Tuning a Minibinder Against the Sigma Factor YlaC

The target is YlaC from Halomonas, a sigma factor, one of the proteins that direct bacterial RNA polymerase to promoters. The sequence used here may represent only part of the protein.

Target sequence: MMVAEFSLDSRDDSALLAAMAHRDMTALEHFYRRHQQRVYRFLLSRLNDPFVANDLLNDTMLEVWRAAGGFRGQSRATTWLLGIAHHRVLDYWRQQGRRPFEEIDESLPDETPNADIEAAIEAASDRAKLNDCLSRLTPEHREILHLVFFEELDYRDIGEILDIPEGTVKSRVFHAKKSIKRELTRVGRRTK

Starting binder, 64 residues: MDIFWIIVAGLVIADVLFDNISDEKYEKFKEKSKENFKKLGLEDSEEAKKYFRILEKIYKKVKK

Predicted structure:
Amino acid sequence: MMVAEFSLDSRDDSALLAAMAHRDMTALEHFYRRHQQRVYRFLLSRLNDPFVANDLLNDTMLEVWRAAGGFRGQSRATTWLLGIAHHRVLDYWRQQGRRPFEEIDESLPDETPNADIEAAIEAASDRAKLNDCLSRLTPEHREILHLVFFEELDYRDIGEILDIPEGTVKSRVFHAKKSIKRELTRVGRRTK
Amino acid sequence: MDIFWIIVAGLVIADVLFDNISDEKYEKFKEKSKENFKKLGLEDSEEAKKYFRILEKIYKKVKK
Repeated sequence: MMVAEFSLDSRDDSALLAAMAHRDMTALEHFYRRHQQRVYRFLLSRLNDPFVANDLLNDTMLEVWRAAGGFRGQSRATTWLLGIAHHRVLDYWRQQGRRPFEEIDESLPDETPNADIEAAIEAASDRAKLNDCLSRLTPEHREILHLVFFEELDYRDIGEILDIPEGTVKSRVFHAKKSIKRELTRVGRRTK
Repeated sequence: MDIFWIIVAGLVIADVLFDNISDEKYEKFKEKSKENFKKLGLEDSEEAKKYFRILEKIYKKVKK
């Protein structure tokens, strides 16, 4: 009857972080269980690789353990947490020799064709077409769409997480929406 | 993994493509979304509830 309530830690995130700063390993476990899906989904949006995303989830939680004493409550704990995860991705790409600036693609067409809502719905319902569409977005565009639409974060919080100005967030959202609209329409018109 | 990108794609479609959408087309899109979640075994999931809540919010914004 009350089992679920007894199995959950009643401490809020700030209290869990404070307990971690005092070497409470149980607080780390509860924080991990509470937030692991959120961090994993964020990492996967950038990396599009489940193995790397899982490795960086663990790295993120180790950094939370090390840095918990530095949390001052100036932002929400989840915003702070995703900022740590963001920096793990940047470090990973740096270690892989990846260029953080976008890489390629200037062959991208300028103007999108007219939107076709039926084609876009069909593409979103087809796993292979959806994966094709997502693979053509930049990691930054996948990330921003995840933060806006799945996490429902406002642009100010997104700017804090990604360490960029709110105006940059707005511009990236605009371009990400344009890109996914184009890709969904393109893949949705394929008969195969 | 595929599930949350299905959610994101559906919500982006709503946000970008629902300009002046009729009530009839909105209901058709909503029913198609329900069918997709049912096929995945997720029709009662927290993810599905979140999807339809956000979808309704987007529709109300467009409808104004």

The site is mostly helical. It combines nonpolar target residues, including I117, I121, L130, L134, F149 and F150, with charged ones such as E152 and K177. The starting binder has three helices. The first lays a largely hydrophobic face along the site, the second touches target I121 and S125, and the third offers R53 and K57 to target E152.

All structures and binding effects here are computed, not measured, and may be mistaken. Each variant carries one edit and is compared with the reference, the best design up to that point.

We begin with K25Q, in the binder's second helix, where the lysine has no steady contact with the target. In silico, the variant's affinity is on par with the reference. The glutamine lies against target I117, and binder K28 forms a salt bridge with target E118, but binder I13 and L17 lose contacts with target I121 and I117. The gains and losses may simply cancel, and K25 stays.

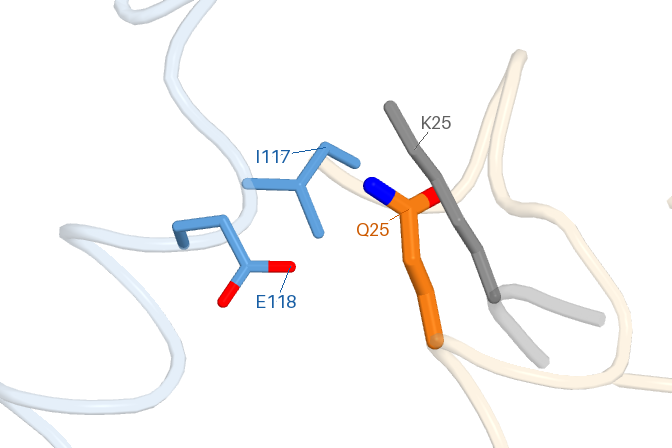
The K25Q edit near target I117 and E118, with the old side chain in gray, the new one in orange and target residues in blue. The close-ups each come from a single predicted structure, whose polar contacts are dashed; a bond that most other predictions lack is treated as absent in the text.

L11I alters a first-helix leucine that rests on target F149. Against the reference, L11I likely loses on binding. The variant has no reliable pose, so its contacts cannot be read. Isoleucine has the same size as leucine but branches next to the backbone, which suggests that shape matters here as well as hydrophobicity. L11 is kept.

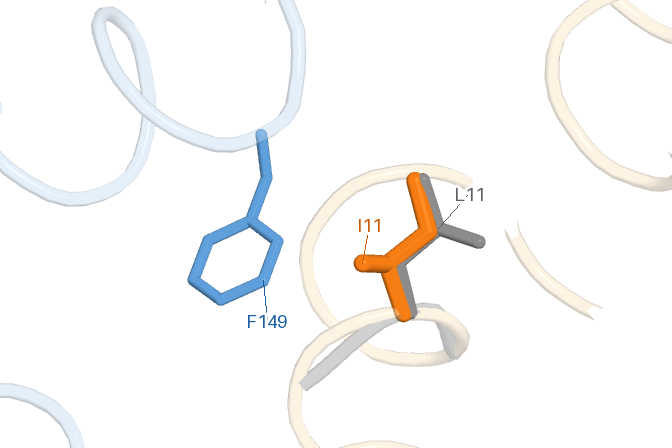
The L11I edit beside target F149.

I13V shortens a first-helix side chain that packs against target I121 and L184. The edit is predicted to be binding-neutral. Valine keeps I121 and touches target A124 in place of L184. This patch seems to accept either branched side chain, and the reference is unchanged.

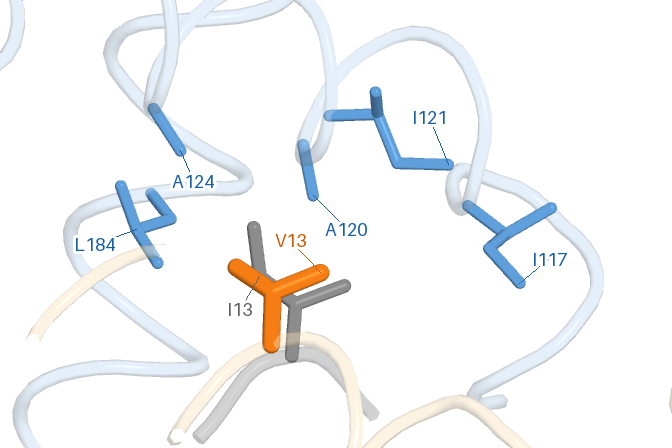
The I13V edit among target I117, A120, I121, A124 and L184.

I7V makes the same substitution at a first-helix position that touches target F150. The prediction makes I7V a winner for binding the target. Valine still touches F150, binder V8 now reaches that ring too, and binder K50 gains a salt bridge with target E152, although binder F4, V16 and L17 give up some packing. One reading is that the smaller side chain lets the helix settle differently against F150. This variant becomes the reference.

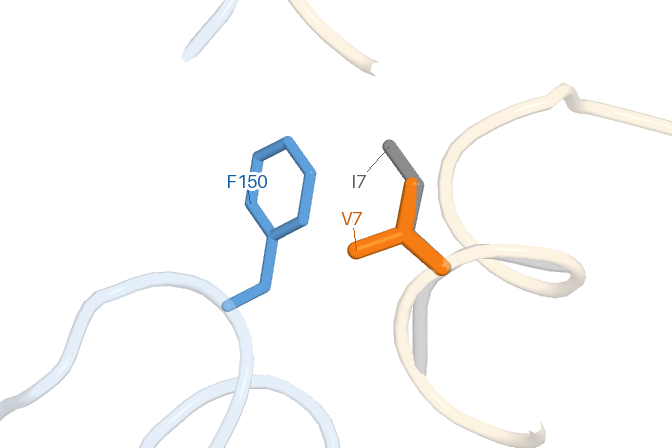
The I7V edit beside target F149's neighbor, F150.

L11Y puts a tyrosine in place of the binder leucine that lies on target F149. Compared with the reference, its modelled binding is much weaker, and no dependable pose emerges. An aromatic partner might seem natural for F149, but tyrosine is bulkier than leucine and carries a polar hydroxyl. Taken with L11I, the result suggests a position with narrow shape requirements, so leucine remains.

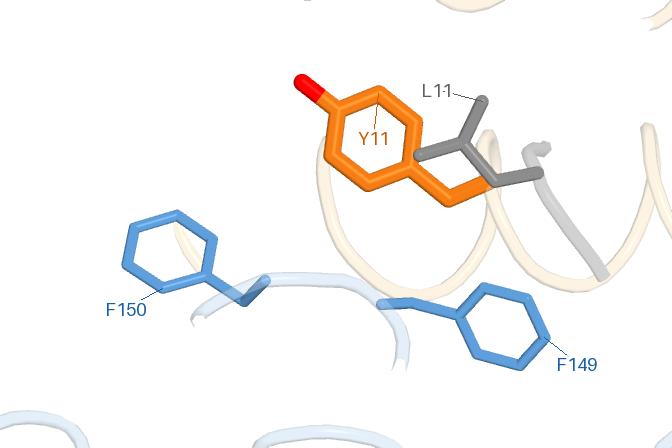
The L11Y edit with target F149 and F150.

N36D changes a second-helix asparagine that, in the current reference, packs against target S125 and hydrogen bonds to it. The variant's computed affinity declines. Aspartate holds no steady contact with the target, and nearby binder F29 loses target I121. The edit replaces a neutral amide with a charged group that cannot donate a hydrogen bond and is costly to shield from water, which may explain the result. It is dropped.

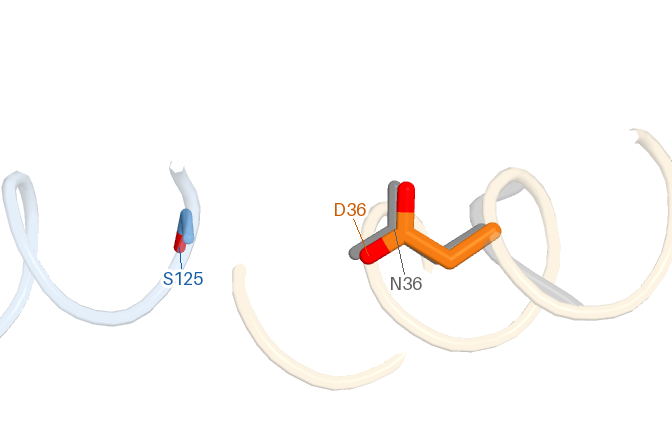
The N36D edit near target S125, with the old binder laid onto the new pose.

D15G removes a first-helix side chain that packs on target F149 and forms a salt bridge with target K177. Against the reference, D15G likely loses on binding by a wide margin. The variant cannot be placed on the target with confidence. Glycine gives up both the charge and the packing, and it also tends to destabilize helices, so this edit cannot tell us which loss matters most. D15 is retained.

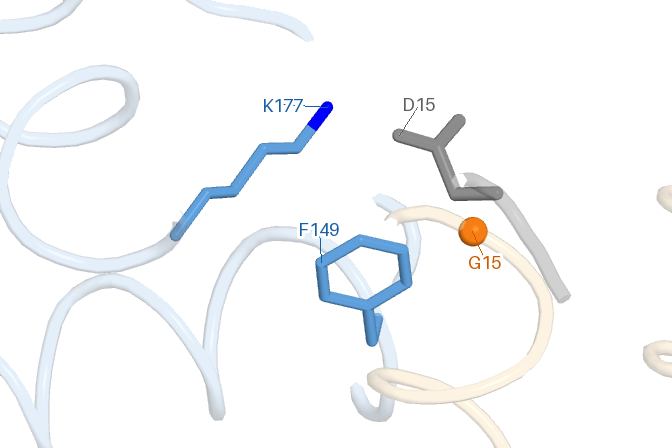
The D15G edit with target F149 and K177.

F4M lies near the start of the binder's first helix, where phenylalanine touches target R41, H146 and F150. The edit is a large predicted gain for binding. Methionine keeps those partners and also reaches target L44 and S45. Binder D2 gains a salt bridge with R41 and binder M1 meets target R127, while binder L11 slips off F149. A flexible, unbranched side chain probably fits here more easily than a rigid ring and lets the start of the chain approach the target. The new reference carries I7V and F4M.

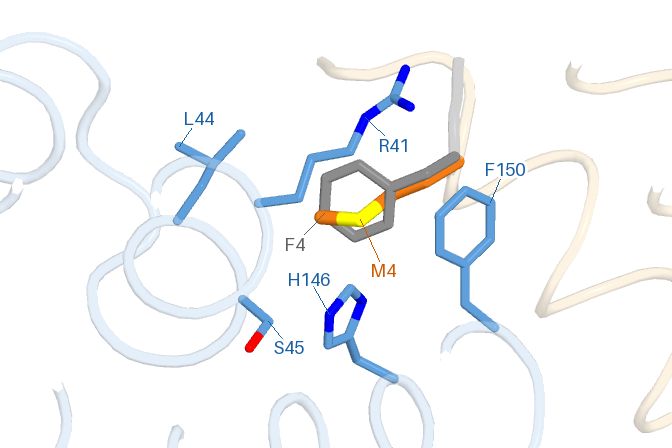
The F4M edit among target R41, L44, S45, H146 and F150.

V12I enlarges a first-helix valine that contacts target F149, K177 and I180. By the prediction, V12I is a heavy loser for binding the target. Isoleucine keeps F149 and I180 and trades K177 for target L145, while binder M4 loses target L44 and binder W5 loses target L130. The valine may already fill the available space, so that even one more carbon displaces the helix. V12 stays.

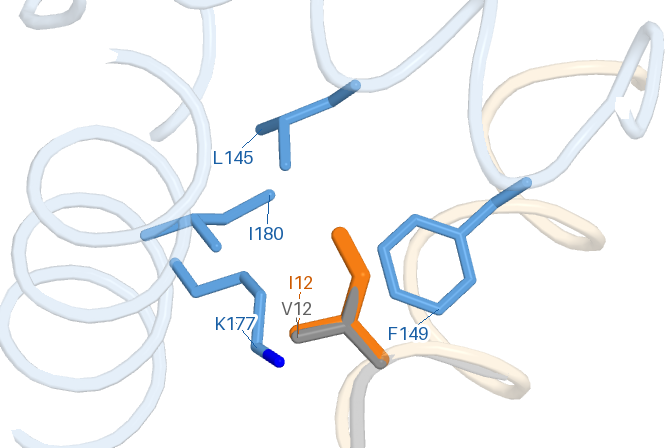
The V12I edit among target L145, F149, K177 and I180.

N36S returns to the binder asparagine that packs on and hydrogen bonds to target S125. Relative to the reference, the variant is predicted to be weaker. Serine preserves the hydrogen bond but not the packing, and binder W5 loses target L130. A hydrogen bond alone is apparently not enough. Since aspartate also falls short, asparagine's combination of reach and neutral polarity seems to be what suits this spot, and it is kept.

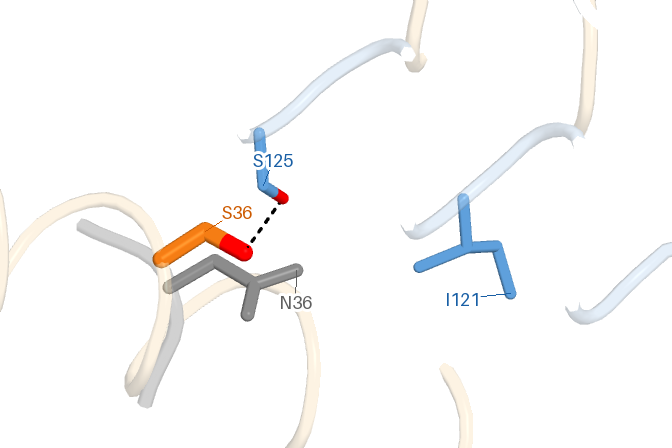
The N36S edit with target I121 and S125.

L17F sits at the far end of the binder's first helix, where leucine touches only target I117. In silico, the variant's affinity improves over the reference. The ring keeps I117 and extends to target A115, D116, A120 and K181, and binder L11 regains F149, with some reshuffling of contacts at the helix's other end. There appears to be room here for a broad side chain to cover surface that leucine leaves open. L17F joins I7V and F4M in the reference.

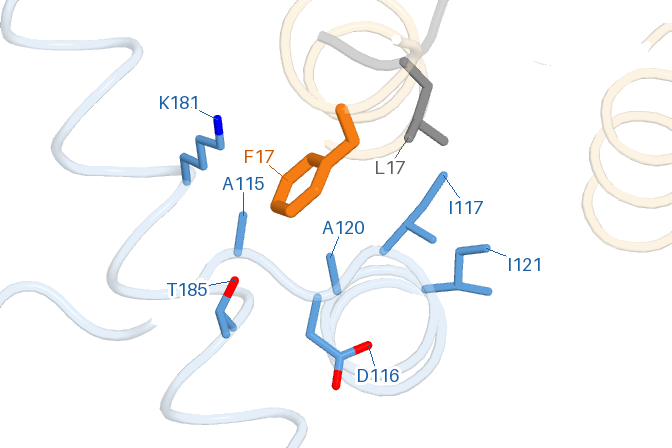
The L17F edit with target A115, D116, I117, A120 and K181 among the surrounding residues.

M4F restores the original phenylalanine at a binder position where methionine now touches target R41, H146 and F150. Against the reference, M4F likely loses a great deal of binding. The ring keeps these partners and even adds target S45, but binder D2 loses its salt bridge with R41, and binder E47 loses its packing on the same arginine. This mirrors F4M and suggests that methionine's value lies partly in the contacts it allows other residues to make. M4 remains.

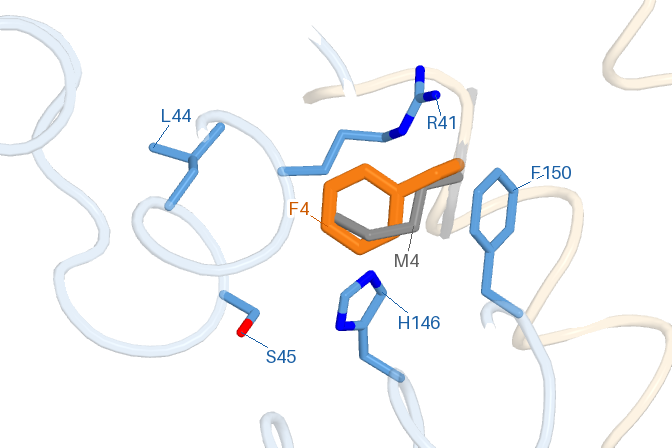
The M4F edit among target R41, L44, S45, H146 and F150.

K32Y replaces a second-helix lysine that leans on target I121. The edit is computed to be binding-neutral. Tyrosine keeps that contact, hydrogen bonds to the backbone of I121 and also touches target S125. The added contacts bring no clear benefit, perhaps because a hydrogen bond near the edge of an interface merely replaces one with water. The reference keeps K32.

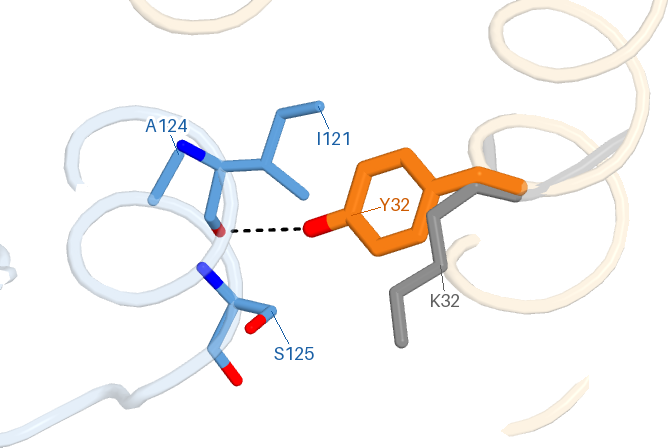
The K32Y edit with target I121, A124 and S125.

F29W enlarges another second-helix residue that packs against target I121. On the prediction, F29W counts as a loser for binding the target. Tryptophan still touches I121, but binder I13 no longer does. The larger ring seems to crowd out an existing contact without finding a new one, and F29 stays.

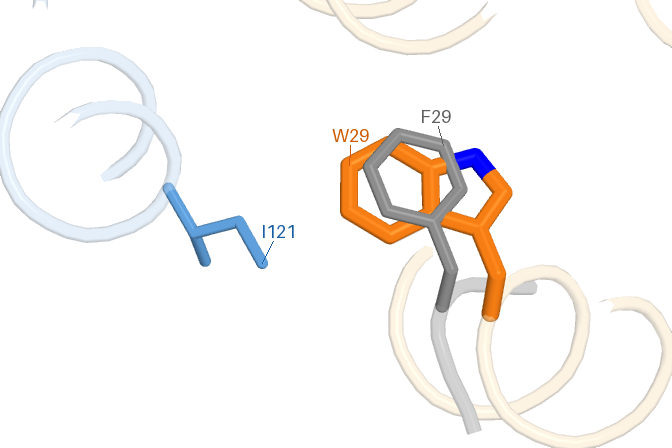
The F29W edit beside target I121.

W5H changes the first-helix tryptophan that spans target S45, L134 and R142. Set against the reference, its predicted binding is far weaker. Histidine keeps L134 and hydrogen bonds to target N131, but no longer reaches S45 or R142. Binder M1 loses N131, and the salt bridge from binder D2 to target R41 disappears. The smaller, more polar ring probably cannot fill the space that anchors this end of the helix. W5 is retained.

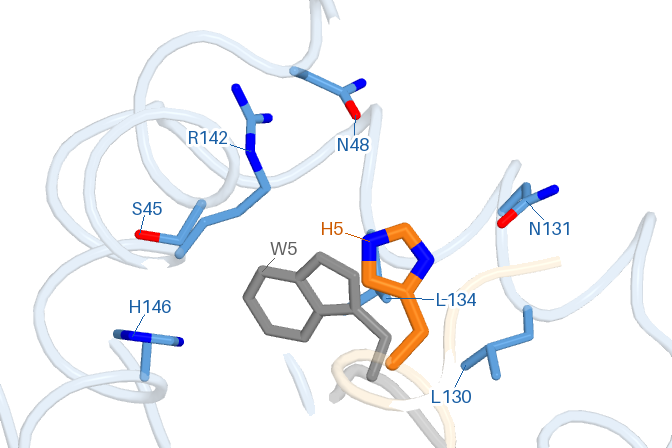
The W5H edit with target S45, N131, L134 and R142 among the surrounding residues.

D2E lengthens an acidic residue in the binder's opening loop, which packs on target R41 and L44 and forms a salt bridge with R41. The variant's modelled affinity is on par with the reference. Glutamate makes the same contacts, and binder M1 picks up target L134. A loop can presumably adjust to either length of acid, and D2 is left in place.

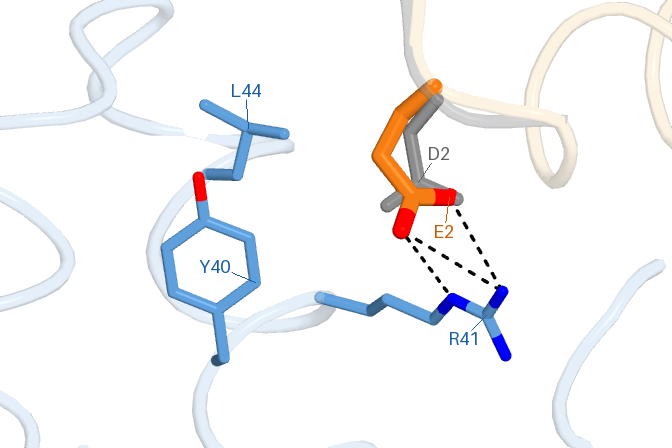
The D2E edit with target Y40, R41 and L44.

F18Q lies in the loop after the binder's first helix, where phenylalanine touches target I117. Against the reference, F18Q likely loses on binding. Glutamine makes no steady contact, and binder L11 again loses target F149. A polar amide is a poor partner for isoleucine, so the loss of nonpolar cover is a plausible cause. F18 is kept.

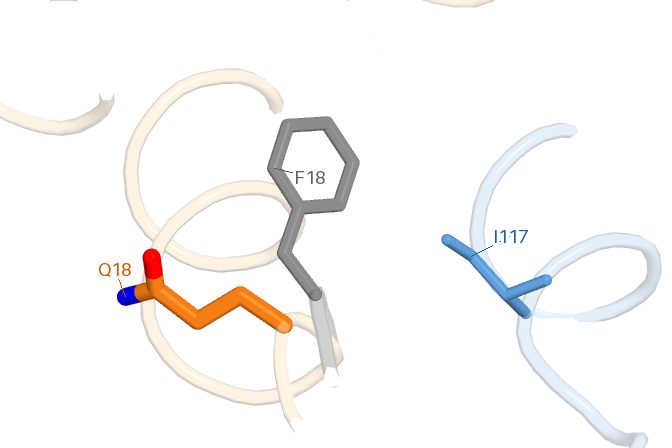
The F18Q edit beside target I117.

E47M replaces a third-helix glutamate that packs on target R41 and F150 and forms a salt bridge with R41. The edit is predicted to be neutral for binding. Methionine keeps only F150. This salt bridge appears dispensable, possibly because binder D2 also pairs with R41, and the reference does not change.

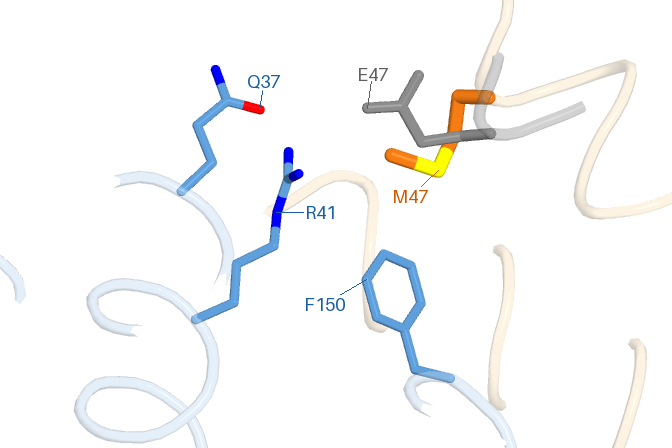
The E47M edit with target Q37, R41 and F150.

The best design therefore carries F4M, I7V and L17F, all in the first helix. It is predicted to bind far better than the starting design, and its interface is modelled with confidence.

Final binder: MDIMWIVVAGLVIADVFFDNISDEKYEKFKEKSKENFKKLGLEDSEEAKKYFRILEKIYKKVKK

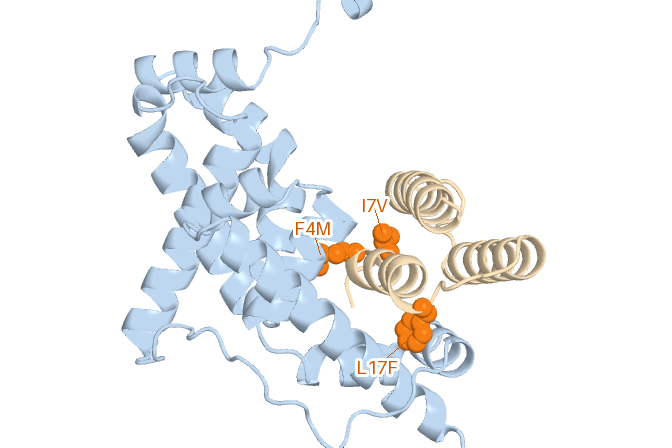
The final complex, with the target in pale blue, the binder in pale orange and the side chains that differ from the start as orange spheres.

The predictions favor a binder whose first helix carries the interface with side chains closely matched in size and shape. Near its start, they favor a flexible methionine at binder position 4 against target R41, H146 and F150, a tryptophan at 5 across target S45, L134 and R142, and a small valine at 7 on F150. Around target F149, they favor binder L11 and V12, with D15 paired to target K177. At the far end, they favor phenylalanines at binder positions 17 and 18 over the surface around target I117. On the second helix, F29 and N36 do better than the alternatives tried, although N36 shows no steady contact in the final model.

Binder position 2 accepts either acid opposite target R41, and positions 13, 25, 32 and 47 tolerate the edits tried with no predicted gain. The predictions argue against a phenylalanine at 4, isoleucine or tyrosine at 11, added bulk at 12 or 29, glycine at 15, and polar replacements for the rings at 5 and 18. An added contact is not by itself a sign of better predicted binding, so each edit is best judged together with its effect on the rest of the interface.